Mutations at the interface of a minibinder with hypoxia-inducible factor-proline dioxygenase

The surface that the binder covers on hypoxia-inducible factor-proline dioxygenase is a largely hydrophobic face of β-strands, bordered by an N-terminal loop and an open strand edge. The 83-residue minibinder lays two helices across this face and pairs a short strand with the edge. All structures and binding outcomes described here come from computation, and none from measurement.

Target sequence: MYRVLKSLSSLLLQAMVACYPGNGTGYVRHVDNPNGDGRCVTCIYYLNKDWDAKVSGGILRIFPEGKAQFADIEPKFDRLLFFWSDRRNPHEVQPAYSTRYAITVWYFDADERARAKVKYLTGEKGVRVELKPSDSISKDVL

Starting binder sequence: QPPDDATILKEALRSLKEFLKALIREFREEREKEGDPEEQEADAVIEAALAALLERVDKLLEEGPDDPEDIILIMFNFDDDDQ

A model of the two together, with the target as the first chain:
């Protein structure tokens, strides 16, 4: 679980400034945009000075689609990370034992975003999943 | 002709730069209306974090990364035309 300190948005980008407690929890393997909500690129800027993953954990592990390997990324201060938000990049966060701060920015594909808004607003038959405010960012963003 | 990875990254950074400039300006205007001292202190930390990111983006656009590990790109690890 994390705390959203601030969530700010525009038509094509959305930013979230978040605090992730270091209580030994992580985040299970997930995809940011599995179902076409409009997000195409996830950008993370890490704010954690002197982070030592051997002590504090919190490694982001990304499993790029079609690769047998994974990438481990420490949430180090001043590190900027970009990855595709869709099913190409399932990822998880290993347990963290210190508080972690990050700015997450999502870039939106305008056409996909417009289609997603029409789908939810027109009430098409199917599964309507209510997005949590925690990690998905409120999707009816501007 | 599909753009290469460096071109895509540069355009993403330029878009982020303009977004951050507008965001910080609007955030400062909102803060001028806030009277609660605890909210003012928290808002100052948030603004500083956003300003740090903007400075980082400016530096990347002007000079590139000092250390290859300072910027990590996974988004260019695809060769499918629909994803």

Residues belong to the binder unless they are marked as the target's. Each step applies two mutations to the current lead, initially the starting design, and is compared with that lead. An outcome therefore belongs to the pair.

Step 1 tests D70L+M75I. D70 forms a backbone hydrogen bond with target L80, and M75 rests among target V41, F82, F83 and W84. The predicted effect is strongly negative. The binder shifts, L70 has no stable partner, and I75 touches only target I73. A β-branched isoleucine may be unable to follow flexible methionine into the aromatic cluster.

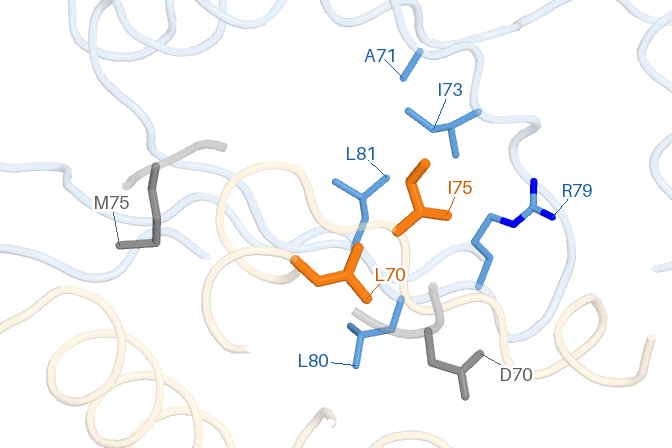
M75I and D70L near target I73, R79 and L80, with the old binder overlaid on the new pose, old side chains gray, new ones orange and target residues blue. Only one of the repeated predictions is pictured each time, with dashes for its possible hydrogen bonds; a bond that most other predictions lack is treated as absent in the text.

In step 2, I46R+M75V replaces an isoleucine lying against target L5 and K6, together with the same methionine. The variant is much less likely to bind, by the model. It cannot be placed reliably, so its contacts are unknown, but a charge at a packing position and a shorter side chain at 75 are both plausible costs.

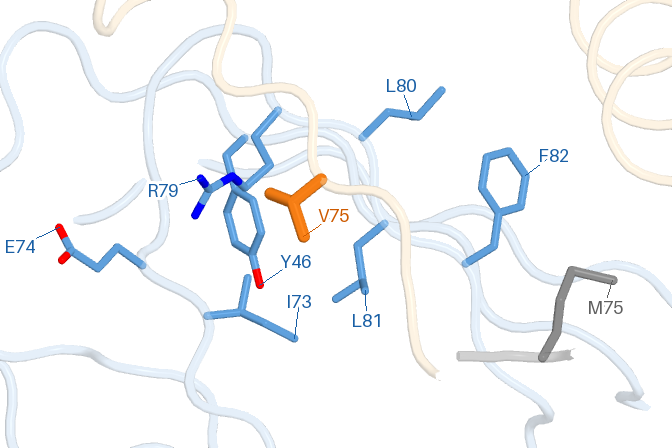
M75V, with the variant placed on the earlier pose, near target I73, L81 and F82.

Step 3 introduces L16V+I74M. L16 touches target V105, while I74 contacts target I62 and F83 and pairs with the backbone of target F82. This design is predicted to bind far worse. In a displaced pose, V16 only grazes target L13 and V105, and M74 leans on target F82 without the backbone bond. Both helix and strand appear less well seated.

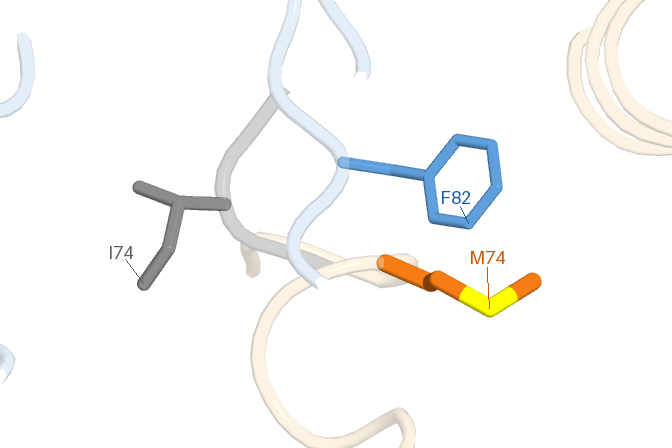
I74M beside target F82, with the old binder overlaid on the new pose.

Step 4, I46Y+R56M, alters the second helix. I46 meets target L5 and K6, and R56 lies on target Y45 while forming a salt bridge and a hydrogen bond with target D78. The predicted effect is large and negative, and no dependable pose emerges. Methionine cannot supply arginine's polar bonds, and tyrosine may be too bulky at 46.

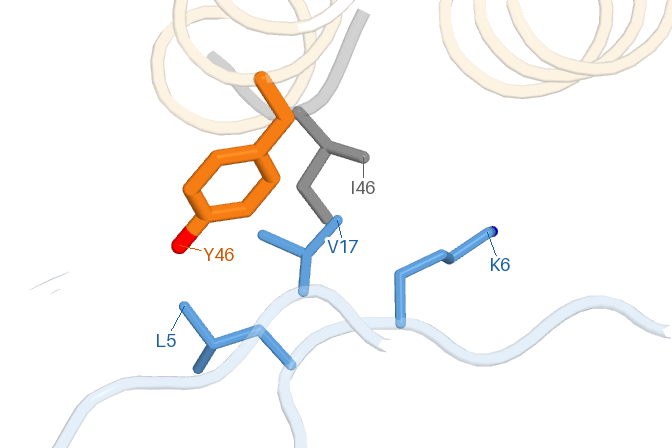
I46Y with target L5, K6 and V17.

Step 5 combines A12L+I74F. A12 touches target Y107 and bonds to it through the binder backbone, and I74 sits against target I62 and F83. The variant is predicted to bind better and becomes the current lead. L12 keeps those interactions and adds target V41 and F82, while F74 contacts target I62 and A71 with its strand pairing intact. The larger hydrophobic side chains probably fill spare room, although their contributions cannot be separated.

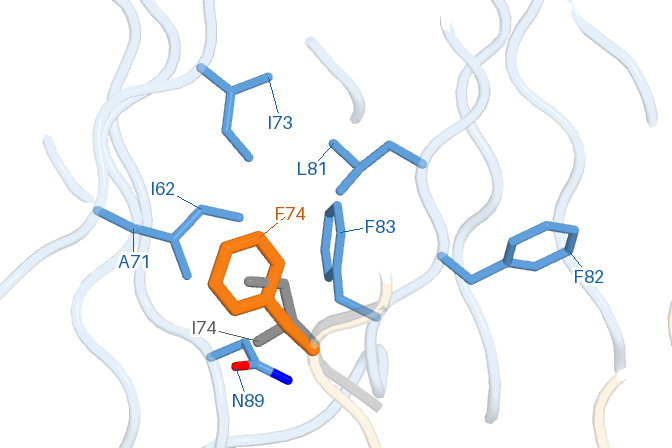
I74F among target I62, A71, I73 and F83.

In step 6, L23Y+E69Q changes a leucine on target L8 and a glutamate that only brushes target K76 and R79. Predicted binding is essentially unchanged, and the lead is retained. Y23 still meets target L8, and Q69 hydrogen-bonds to target R79. Both sites seem to allow some variation.

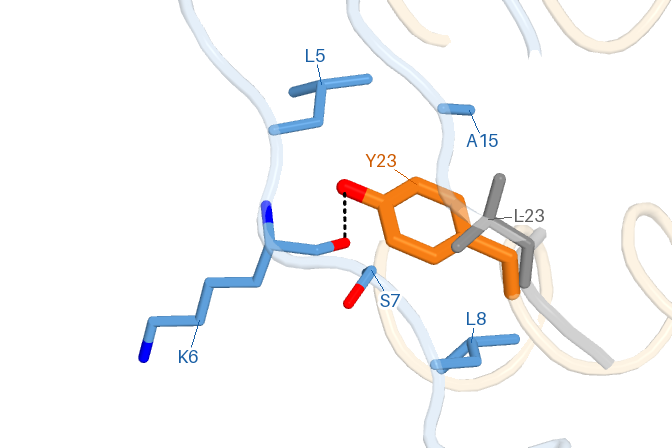
L23Y beside target L5, K6, S7 and L8.

Step 7 tries F19I+L23F. F19 spreads over target S10, L13, Q14 and A15, and L23 touches target L8. By the model, this variant is less likely to bind. I19 reaches only target L8 and L13, whereas F23 extends to target K6, S7 and A15. A ring at 23 apparently does not compensate for losing the one at 19.

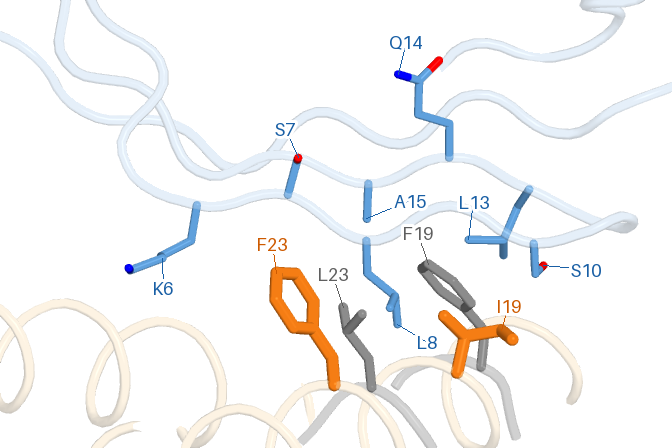
F19I and L23F with target L8, S10, L13, Q14 and A15.

Step 8 makes E11Q+N77D. E11 has no lasting target contact, and N77 just grazes target K67. The predicted effect is positive, so both mutations join A12L+I74F in the current lead. Neither new residue gains a contact, but F19 now reaches target S7 and L23 moves from target L8 to target L5 and K6. Aspartate might attract the nearby lysine, though the contacts offer no clear explanation.

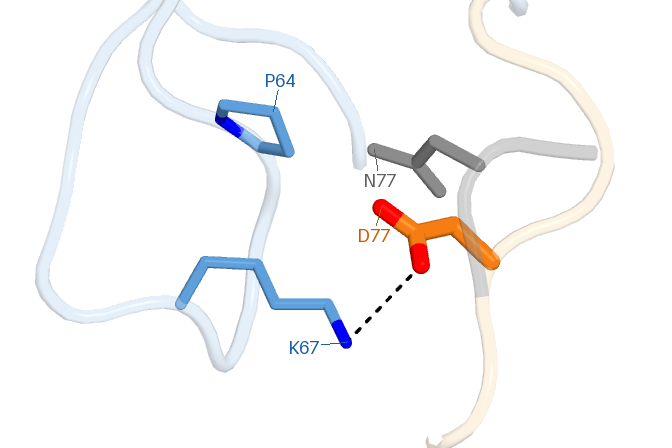
N77D near target P64 and K67.

Step 9, L9M+E18W, replaces a leucine resting on target F82 and a glutamate with no regular partner. The design is predicted to bind worse. Neither new residue holds a contact with the target. Losing the leucine's fit against the aromatic ring may be the cost, with no visible return from tryptophan.

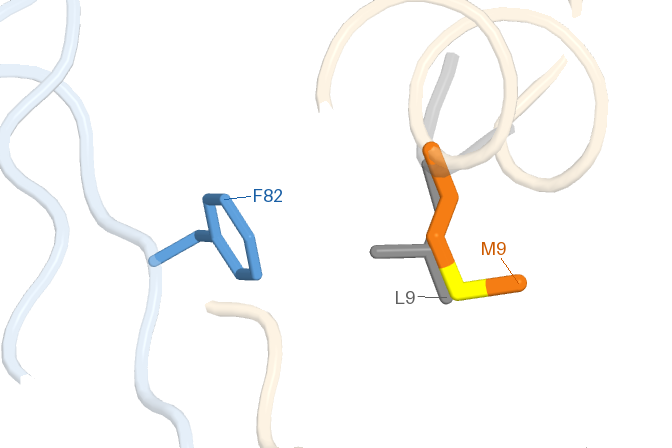
L9M beside target F82.

In step 10, L16H+F27L changes residues that touch target V105 and L5, respectively. Binding becomes far less likely, by the model. Even so, H16 contacts target C43, V105 and Y107 and hydrogen-bonds to that tyrosine, while L27 meets target K6. Burying a polar ring in a hydrophobic patch may cost more than the added contacts provide.

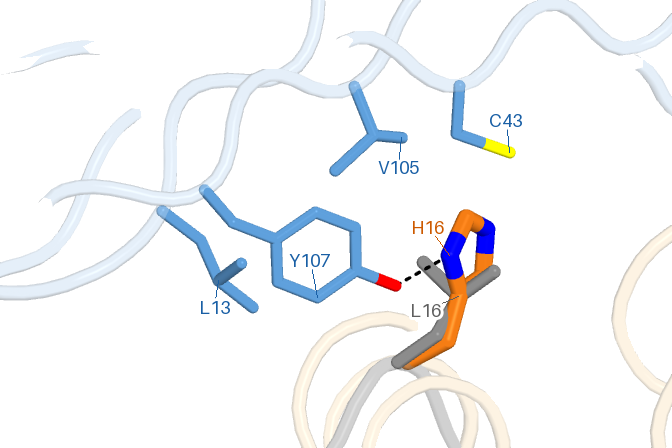
L16H among target L13, C43, V105 and Y107.

Step 11 introduces L13N+L53E. The binder's L13 lightly contacts target L80, F82 and Y107, and L53 lies against target Y45 and I103. The predicted effect is strongly negative. No trustworthy placement is found, possibly because an amide and a carboxylate would have to shed water to face this nonpolar surface.

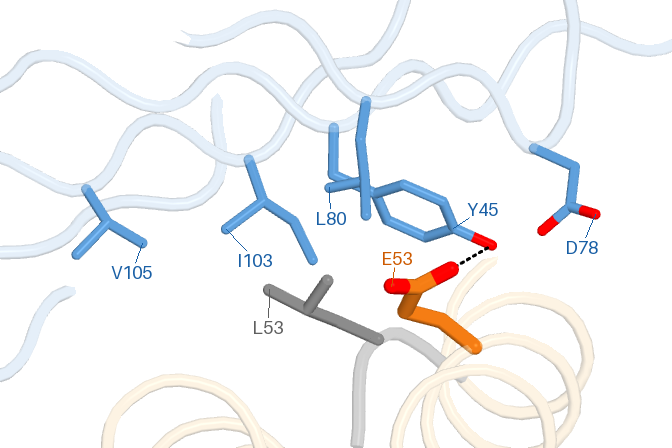
L53E with target Y45, D78, L80 and I103.

Step 12 tests E26I+F76I. In the current lead, E26 hydrogen-bonds to target S7, S9 and the backbone of target L8, while F76 has no consistent contact. The variant is predicted to bind much worse. The pose moves and neither isoleucine engages the target, which suggests that glutamate helps hold the serine-rich loop against the first helix.

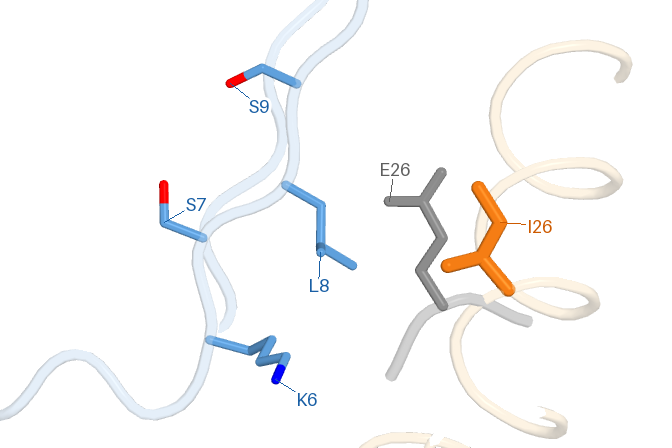
E26I near target K6, S7, L8 and S9.

Step 13, F19M+E26N, changes that glutamate again, along with the ring that now spans target S7, S10, L13, Q14, A15 and V105. The predicted effect is negative. M19 retains only target L13, and N26 makes no stable contact. Asparagine probably lacks the reach or charge for the loop, and methionine the breadth of a ring.

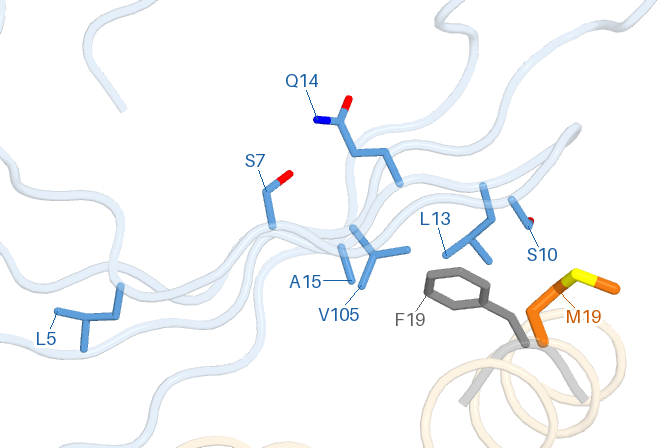
F19M among target S7, S10, L13, Q14, A15 and V105.

Step 14 applies A49R+L73Y. A49 fits against target L47 and I103, and L73 against target F82. The model makes this design less likely to bind. R49 keeps target L47 but trades target I103 for Y101, and Y73 stays on target F82. The larger residues may disturb the close approach of the binder, since F19 also loses target V105.

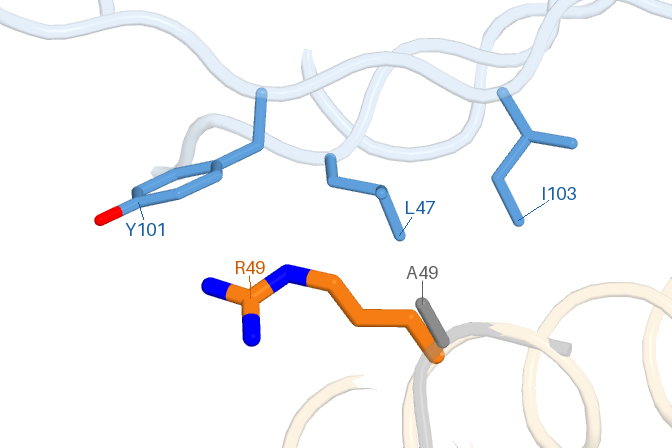
A49R with target L47, Y101 and I103.

In step 15, D43E+L53V alters an aspartate salt-bridged to target R3 and the leucine on target Y45 and I103. Predicted binding is worse. E43 loses the bridge despite keeping the charge, and V53 reaches only target Y45. Side-chain length may thus matter even when the chemistry is conserved.

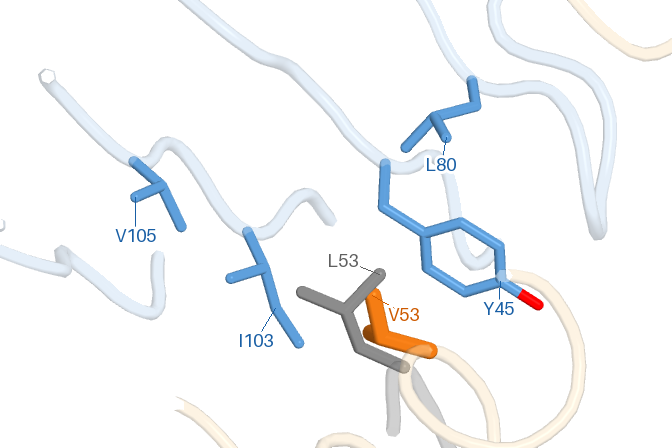
L53V with target Y45, L80, I103 and V105.

Step 16 pairs L23R+L60F. L23 lies along target L5, K6 and S7, and L60 makes marginal contact with target L80. The predicted effect is about neutral, and the current lead stands. R23 moves to target L8, and F60 settles against target L80. Position 23 may be exposed enough to accept a charge, or the two mutations may offset each other.

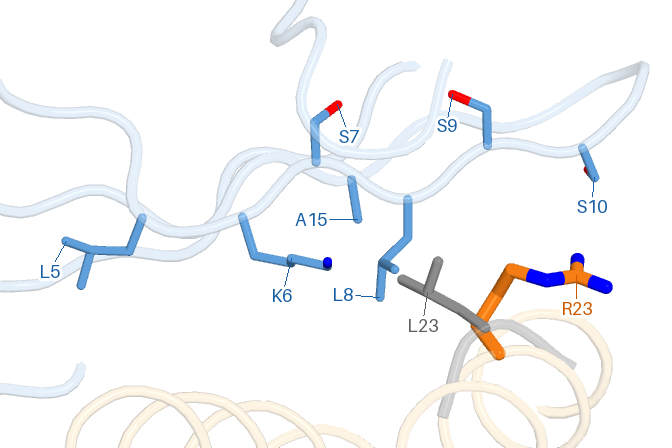
L23R beside target L5, K6, S7 and L8.

Step 17 tries E26R+I72T. E26 bonds to the target's serine-rich loop, and I72 contacts target I73, R79 and L81 while pairing with the backbone of target L80 and F82. The variant is less likely to bind, by the model. R26 leaves the loop, and T72 preserves the backbone bonds but rests only on target L81. Arginine's inability to accept glutamate's hydrogen bonds and threonine's smaller nonpolar surface could both contribute.

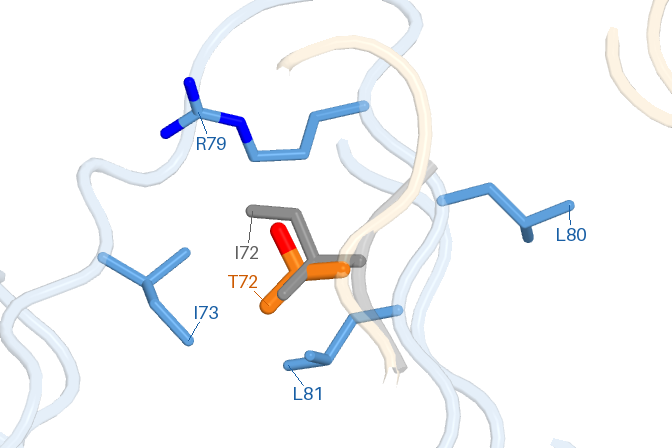
I72T with target I73, R79, L80 and L81.

Step 18 makes I46M+A49S. I46 now touches target R3 and V17, and A49 touches target L47 and I103. The predicted effect is negative. M46 keeps only target V17 and S49 only target L47, suggesting a looser fit of the second helix.

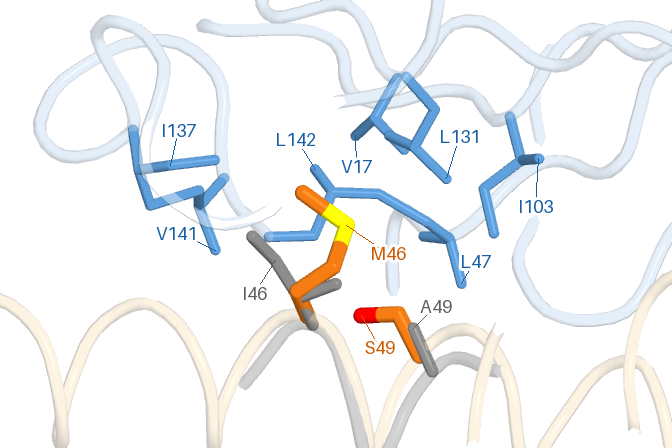
I46M and A49S near target V17, L47 and I103, with the old binder overlaid on the new pose.

The best design overall is the lead from step 8, which carries E11Q+A12L+I74F+N77D. It is predicted to bind far better than the starting design, and its interface is modelled with confidence.

Final binder sequence: QPPDDATILKQLLRSLKEFLKALIREFREEREKEGDPEEQEADAVIEAALAALLERVDKLLEEGPDDPEDIILFMFDFDDDDQ

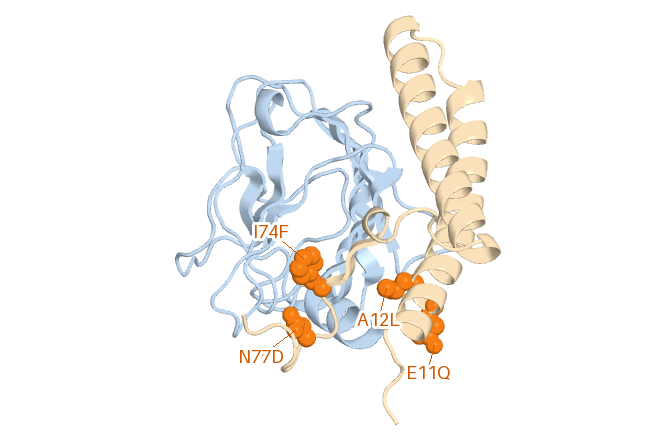
The final complex, with the target pale blue, the binder pale orange and side chains that differ from the start as orange spheres.

On this target, the predictions favor closely fitted hydrophobic side chains with polar anchors around them. In the first helix, they favor leucines at 9, 12 and 16 over the patch formed by target V41, F82, V105 and Y107, phenylalanine at 19, and glutamate at 26 for the serine-rich loop. In the second, they favor I46, a small A49 and L53, flanked by salt bridges from D43 to target R3 and from R56 to target D78. Along the strand edge, they favor backbone pairing with target L80 and F82, supported by I72, by F74 near target I62 and F83, and by M75 reaching target W84.

Position 23 appears the most tolerant of the contact sites. With the caveat that every mutation is tested in a pair, the predictions disfavor polar or charged residues on the hydrophobic face, shorter side chains at 16, 53 and 75, loss of the ring at 19, and replacement of the glutamate at 26.